Engineer: The target is a CheX-like chemotaxis phosphatase domain protein from Heliobacteriaceae: MRNSLAGSTKEVLRSMAGILVDEQPCPVGGGFKTTCDYTGAMLVIGRRTAMITLSMNREAATLVVAYMTGISPTELGEDDVADGMAELVNMIAGSSKSSLVGTDFHFRITLPFVLVGENQHIVYKSKPVDRCRHYFAGDIEAILELVYLEG

The starting design is a 68-residue minibinder: MEVEAEHRDGATVLALRIRVEPDSDRFVELEFEGEGPSPVRYGPDGDTVTRVEMTDDGVRRTRRPRLR

Backbone model:
């Protein structure tokens, strides 16, 4: 059974977009300075405060959102893709939350946001307590990262 | 969510300050660094989305209905 954000990411991509990926080891020498064009983000609040980010390049994000919406990739605008990325992060966090109801690992979600750019990366002004990165590859590539901001 | 932008030496810096909860004094602060223009924050809040866009003149905020 899926009981983690990584598992929820794989399942949401499959169920909502028909996109099949598997978690794989992060690429050697892989910093966070890959070409990531869309990053969906959400604060989650439980025993610890964390930022969830899901990053994809433009082609991957467009394909995923096209399948999620049934709208042709050539008809999607940047706002459409961004809205879809926000919904994707929301569904991933919501799915993981639902599987943890009634446990000590329960958390609340906040409103998602999306960063759109080129060669983007996020610098946290307060040094993170811990970071956890999950790399997915298959029909598309995606990076899910949990950045723990408080103890 | 509060957003400021700065163009600095060929880099774009978008500073974000995000309230953790509606009634909290706690904020998460982060910077988004990238090349070229970096539009936008989207945060659906009910039926509306706030678009945040970096322009040559700074940060531009617009409020729009959700596209779906």
């Amino acid at each position: 059974m899926r009981n983690s954000l990584a598992g929820s990411t794989k399942e949401v991509l499959r169920s909502m977009a028909g996109i099949l990926v598997d978690e794989q080891p992060c690429p050697v020498g892989g910093g966070f300075k890959t070409t990531c064009d869309y990053t969906g983000a959400m604060l989650v609040i439980g025993r610890r405060t964390a930022m969830i980010t899901l990053s994809m390049n433009r082609e991957a994000a467009t394909l995923v959102v096209a399948y999620m919406t049934g709208i042709s990739p050539t008809e999607l605008g940047e706002d459409d893709v961004a809205d879809g990325m926000a919904e994707l992060v929301n569904m991933i966090a919501g799915s993981s939350k639902s599987s943890l109801v009634g446990t000590d690992f329960h958390f609340r979600i906040t409103l998602p946001f999306v960063l759109v750019g080129e060669n983007q990366h996020i610098v946290y002004k307060s040094k993170p307590v811990d970071r956890c990165r999950h790399y997915f590859a298959g029909d598309i590539e995606a990076i899910l990262e949990l950045v723990y901001l408080e103890g | 969510m509060e957003v400021e932008a700065e163009h600095r030496d060929g880099a774009t810096v978008l500073a974000l300050r995000i309230r953790v909860e509606p009634d909290s004094d706690r904020f998460v602060e982060l910077e988004f660094e990238g090349e070229g223009p970096s539009p936008v924050r989207y945060g659906p809040d009910g039926d509306t989305v706030t678009r945040v866009e970096m322009t040559d003149d700074g940060v531009r905020r617009t409020r729009r209905p959700r596209l779906r």

How does it sit?

Analyst: Every structure and effect here comes from a computed prediction of the interface, not a measurement. The binder's third strand pairs backbone to backbone with target His121, Val123 and Lys125. Binder Ile18, Val28, Leu30 and Phe32 cover a hydrophobic face that includes target Leu43, Phe113, Leu115 and Ile122. Binder Arg51, Arg64 and Arg66 form salt bridges with an acidic target helix.

Engineer: Take that as the template. If it acquires glutamine in place of Glu31 and lysine in place of Arg51, which way does binding move?

Analyst: Probably nowhere; the prediction stays flat. Gln31 keeps the backbone bond to target Val123 but loses the salt bridge to Lys125, while Lys51 only grazes target Asp79. Both bridges seem dispensable, and the template stays.

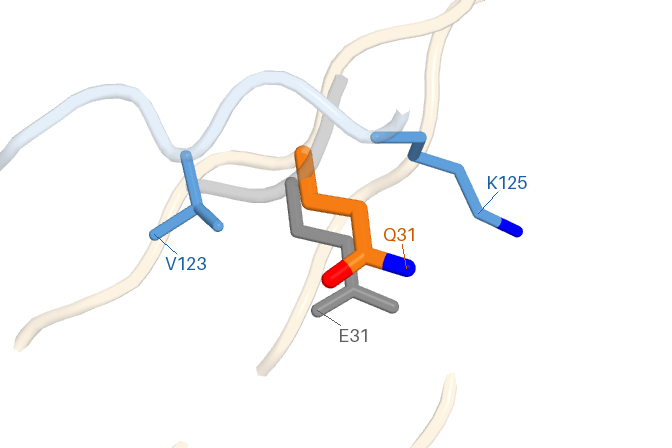
Glutamine in place of Glu31 beside target Val123 and Lys125, with the old side chain gray, the new one orange and the target blue. Here and below, any dashes link polar atoms that lie close in one sampled model; the text goes by what most predictions agree on, which may be fewer bonds.

Engineer: What is the net effect of tyrosine in place of Ile18 and tryptophan in place of Glu31?

Analyst: A predicted loss in binding. Ile18, on the second strand, rests against target Phe113, and Glu31 pairs with the target strand, but the mutant cannot be placed reliably. Crowding is possible, though neither mutation can be blamed alone.

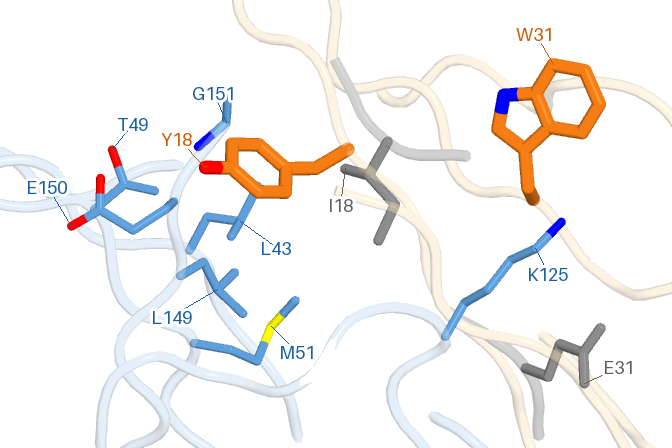
Tyrosine in place of Ile18 and tryptophan in place of Glu31, with target Leu43, Met51, Lys125 and Leu149.

Engineer: Would glutamate in place of Tyr42 disrupt binding?

Analyst: Yes, modelled binding weakens. Tyr42, on the fourth strand, only brushes target Pro112 and Phe113, yet the mutant has no dependable pose. Those light contacts don't explain it; perhaps the acidic target helix repels the new charge.

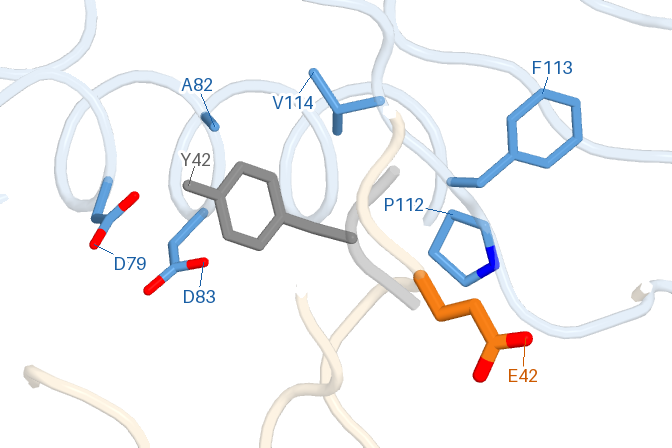
Glutamate in place of Tyr42, with target Asp79, Asp83, Pro112 and Phe113.

Engineer: Suppose the template gets alanine in place of Phe32 and serine in place of Gly34. Where does binding go?

Analyst: Upward, by prediction, and this mutant becomes the template. On the third strand, Ala32 keeps target Leu115 but gives up Val116 and Gln120. Ser34 settles against target Gly117, Glu118 and Gln120, a loop the glycine hardly reaches. The backbone bond to target Val116 passes from binder Pro39 to Val40. Removing the ring may let the fourth strand seat better, but the two mutations aren't separated.

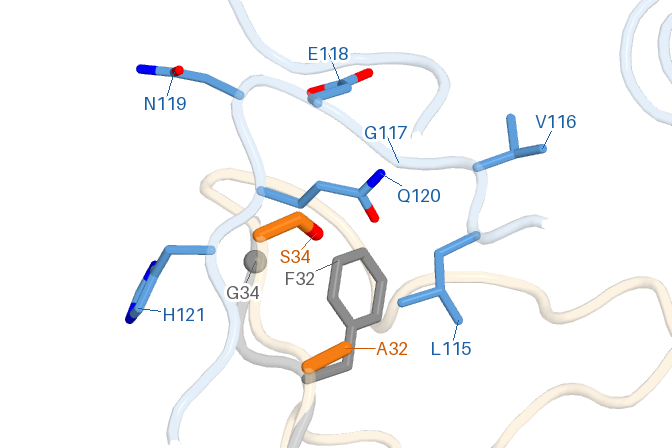
Alanine in place of Phe32 and serine in place of Gly34, with target Leu115 through His121.

Engineer: What does proline in place of Arg51 do on balance?

Analyst: It lowers predicted binding. In this template, Arg51 on the fifth strand bridges to target Glu78. Proline makes no lasting contact, and the binder shifts. Since lysine is tolerated here without a bridge, proline's poor fit in a strand is the likelier cause.

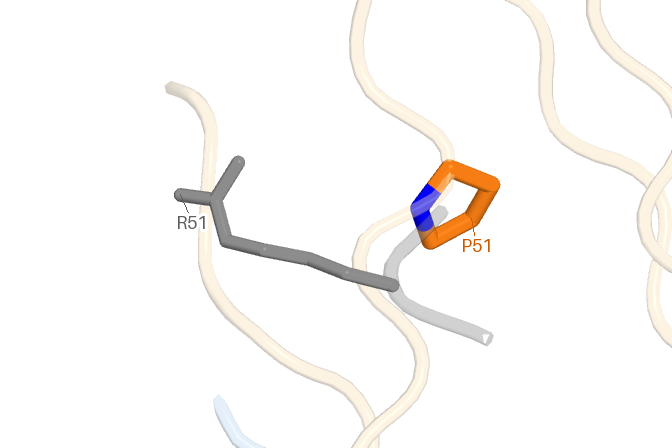
Proline in place of Arg51, with the old binder laid onto the new pose.

Engineer: Would lysine in place of Leu30 and arginine in place of Glu33 disrupt binding?

Analyst: Yes, predicted binding falls sharply, and no reliable pose remains. In the template's third strand, Leu30 lies against target Ile122 and Tyr124, and Glu33 pairs with target His121. Burying lysine's charge in a hydrophobic patch is plausibly costly, though the arginine may contribute.

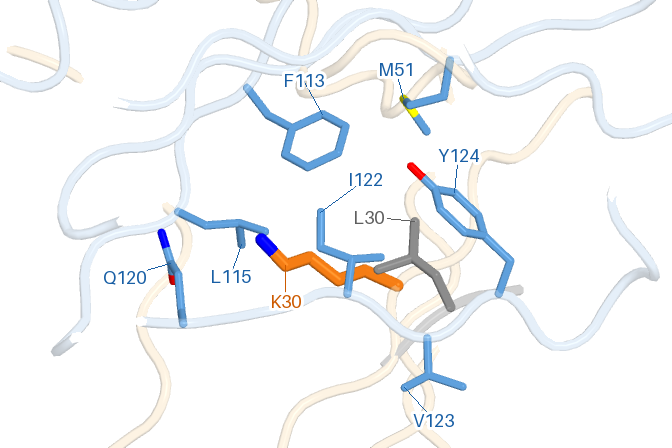
Lysine in place of Leu30, laid onto the earlier design's pose, with target Phe113, Ile122 and Tyr124.

Engineer: With histidine in place of Ile18, which direction does binding take?

Analyst: Most likely neither; the prediction is level. His18 keeps the contact with target Phe113 and adds Leu43. A modest ring apparently fits there without advantage, so isoleucine stays.

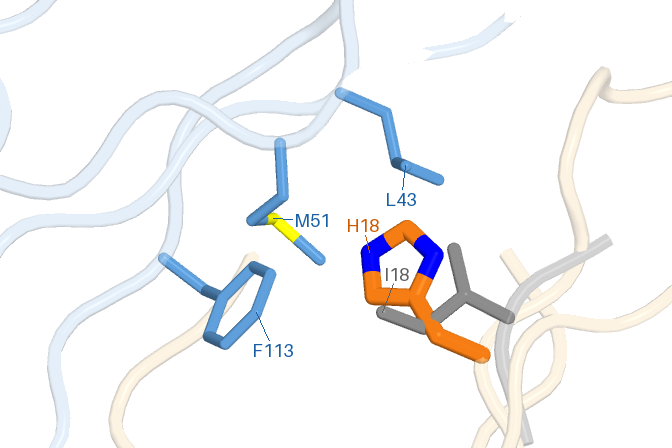
Histidine in place of Ile18, with target Leu43, Met51 and Phe113.

Engineer: What is the net effect of tyrosine in place of the binder's Gly43?

Analyst: None is predicted. This fourth-strand glycine scarcely meets target Phe113, whereas tyrosine lies against it. Binder Ile18 already touches that ring, so more cover may add little.

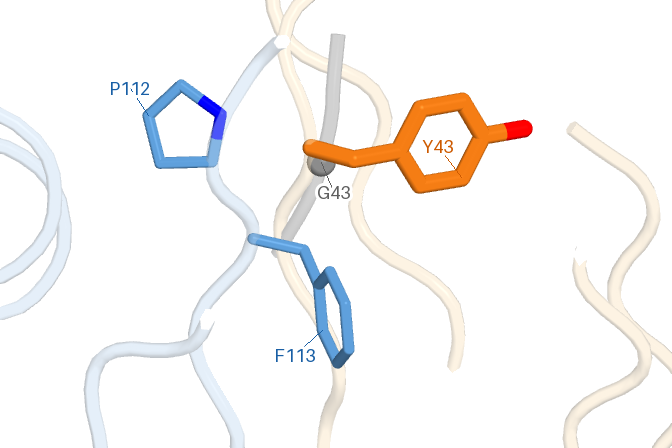
Tyrosine in place of Gly43, with target Pro112 and Phe113.

Engineer: Would isoleucine in place of Glu33 and tryptophan in place of Arg41 disrupt binding?

Analyst: No, they greatly enhance predicted binding, and both join the template. Ile33 keeps the backbone bond and packing with target His121 and also reaches Val123. On the fourth strand, Trp41 covers target Phe113 and Leu115, as the arginine does. Trading charges for nonpolar groups probably suits these surfaces, and isoleucine favors strands, but each mutation's share is unknown.

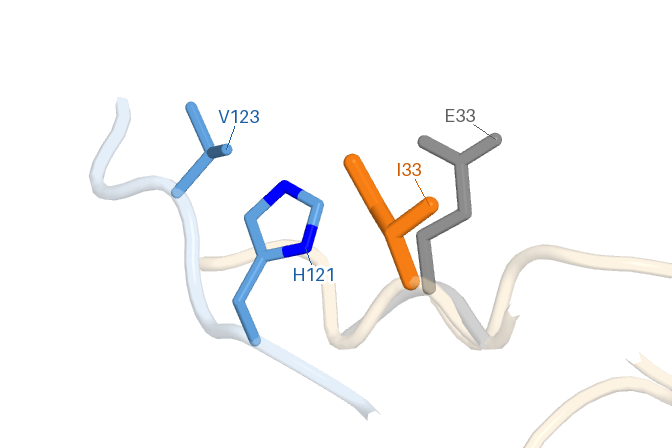
Isoleucine in place of Glu33, with target His121 and Val123.

Engineer: If the template takes alanine in place of Trp41 and tyrosine in place of Pro44, which way does binding move?

Analyst: Upward in the prediction, and both are carried forward. Pro44, on the fourth strand, leans only on target Leu111. Tyr44 hydrogen-bonds to target Ala82 and Asp83 and nestles against Ala86, Pro112 and Val114. It also pairs with the backbone of target Pro112, perhaps helped by the amide hydrogen that proline lacks. Ala41 makes little contact, but binder Leu16 now meets target Phe113 and Leu115. The contacts point toward the tyrosine, although no mutant isolates it.

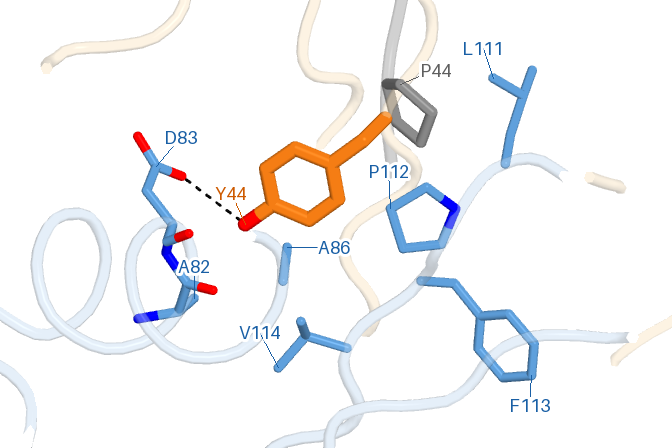
Tyrosine in place of Pro44, with target Ala82, Asp83, Ala86, Pro112 and Val114.

Engineer: What is the overall effect of isoleucine in place of Leu30?

Analyst: No real change in computed binding. Ile30 retains target Ile122 and Tyr124 and adds Phe113. The patch seems to accept either aliphatic shape, and leucine stays.

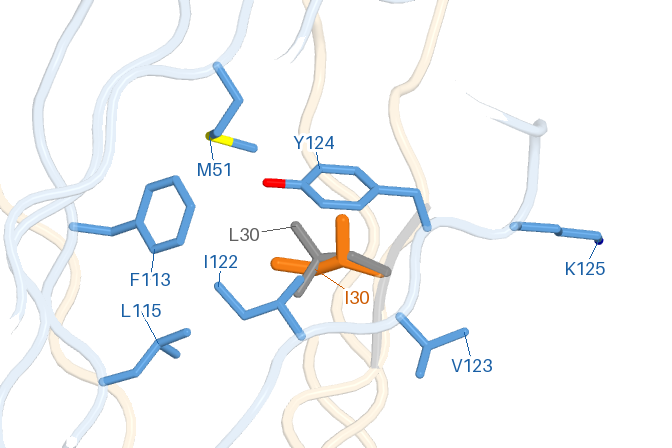
Isoleucine in place of Leu30, with target Phe113, Ile122 and Tyr124.

Engineer: Does phenylalanine in place of Arg66 disrupt binding?

Analyst: No, modelled binding looks undisturbed. Arg66, in the binder's tail, now only skims target Asp83 and Glu87. Phenylalanine rests on both, but binder Leu67 and Arg68 lose contacts, which may cancel any benefit. The template is unchanged.

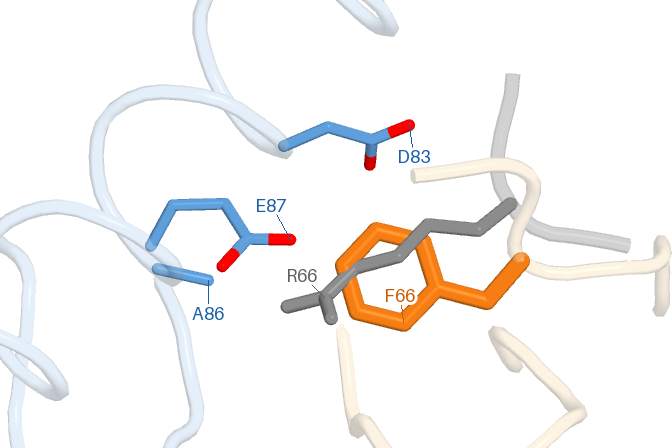
Phenylalanine in place of Arg66, with target Asp83, Ala86 and Glu87.

Engineer: Given alanine in place of Arg19 and aspartate in place of Glu29, where would binding head?

Analyst: It is expected to stay flat, so neither is kept. Binder position 19, on the second strand, hardly reaches target Leu43 either way. The shorter Asp29 loses the salt bridge to target Lys125 but keeps the backbone bond, suggesting that strand pairing matters more here than charge pairing.

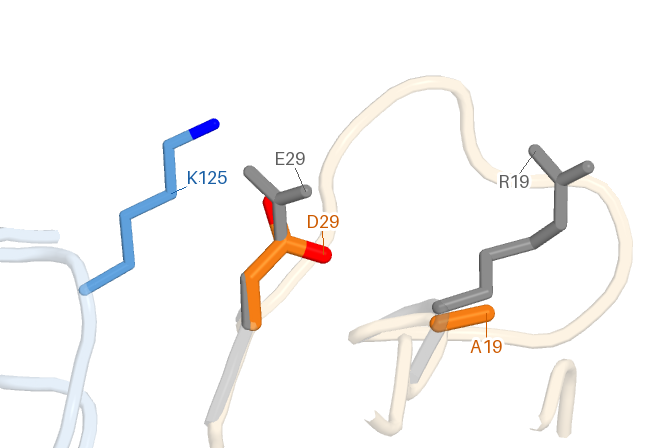
Aspartate in place of Glu29 and alanine in place of Arg19, with target Lys125.

Engineer: What is the net result of asparagine in place of Arg68?

Analyst: No net effect is predicted, and arginine stays. The binder's terminal Arg68 touches target Ile71 and bridges to Asp80, while asparagine merely grazes target Asp83. Contacts from a presumably mobile chain end may be worth little.

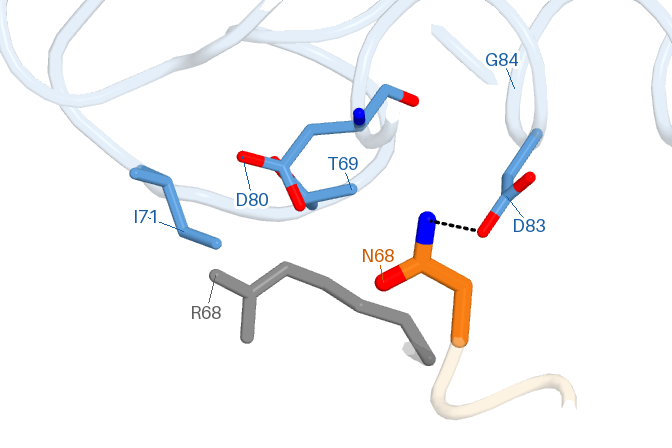
Asparagine in place of Arg68, with target Ile71, Asp80 and Asp83.

Engineer: Would alanine in place of Pro39 disrupt binding?

Analyst: No, it enhances predicted binding, and the mutant becomes the template. Either residue makes only glancing contact with target Val116 and Gly117, so direct contacts don't explain the gain. Binder Ser34 picks up target Gly117 and binder Tyr42 picks up target Val114, though binder Ile33 loses target Val123. Removing proline may let the fourth strand relax.

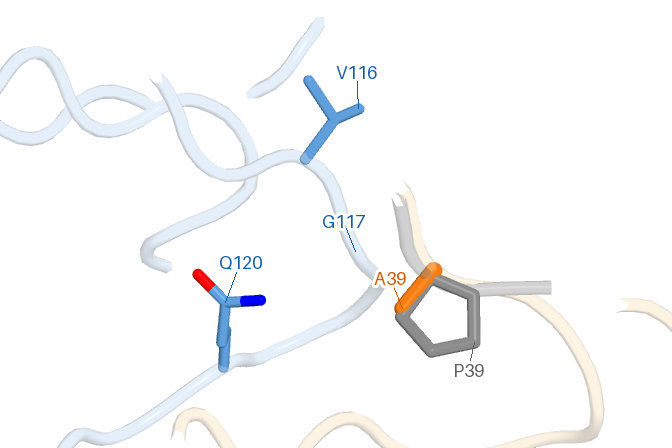
Alanine in place of Pro39, with target Val116, Gly117 and Gln120.

Engineer: If the template acquires tryptophan in place of Ile33, which way does binding go?

Analyst: Probably nowhere; the computed result is about the same. Trp33 keeps the backbone bond and packing with target His121, and its larger ring finds no new partner. Isoleucine stays.

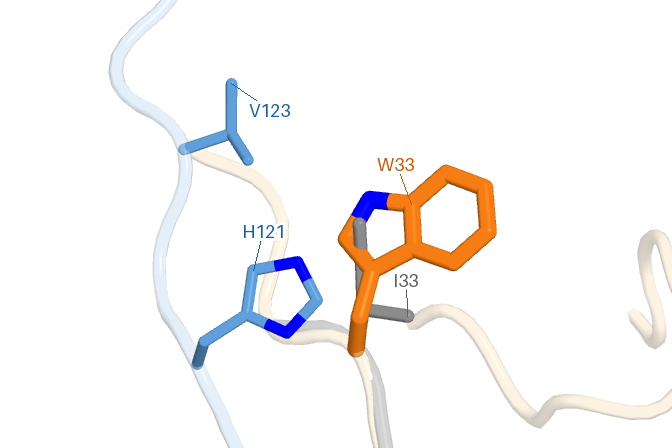
Tryptophan in place of Ile33, with target His121 and Val123.

Engineer: Which design ranks best overall?

Analyst: The one carrying Ala32, Ile33, Ser34, Ala39, Ala41 and Tyr44: MEVEAEHRDGATVLALRIRVEPDSDRFVELEAISEGPSAVAYGYDGDTVTRVEMTDDGVRRTRRPRLR

Its predicted binding is far better than the starting design's, and its interface is modelled with confidence.

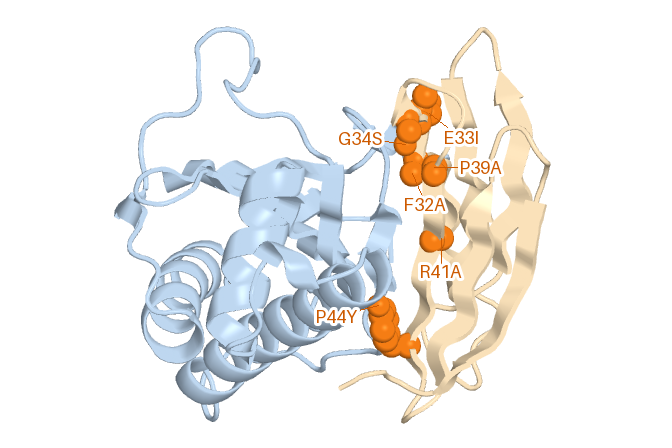
The whole final complex, with the target pale blue, the binder pale orange and side chains that differ from the start as orange spheres.

Engineer: So what does this target want from a binder?

Analyst: The predictions favor backbone pairing along two edges. Binder positions 29, 31, 33 and 35 pair with target Lys125, Val123, His121 and Glu118, while binder positions 40, 42 and 44 pair with target Val116, Val114 and Pro112.

Between those edges, they favor nonpolar cover from binder Leu16, Ile18, Val28 and an aliphatic residue at 30. They also favor small side chains at binder positions 32, 34 and 39, nonpolar ones at 33 and 41, and tyrosines at 42 and 44, which combine packing with hydrogen bonds to the target's acidic helix. Several of these preferences rest on paired mutations.

The salt bridges from binder positions 29, 31, 51 and 68 look expendable, and extra rings at 43 or 66 bring no predicted gain. In the binder, the predictions disfavor proline at strand positions 39, 51 and probably 44, glutamate at 42, large aromatics at 18 and 31 together, and above all positive charges at 30 and 33 together.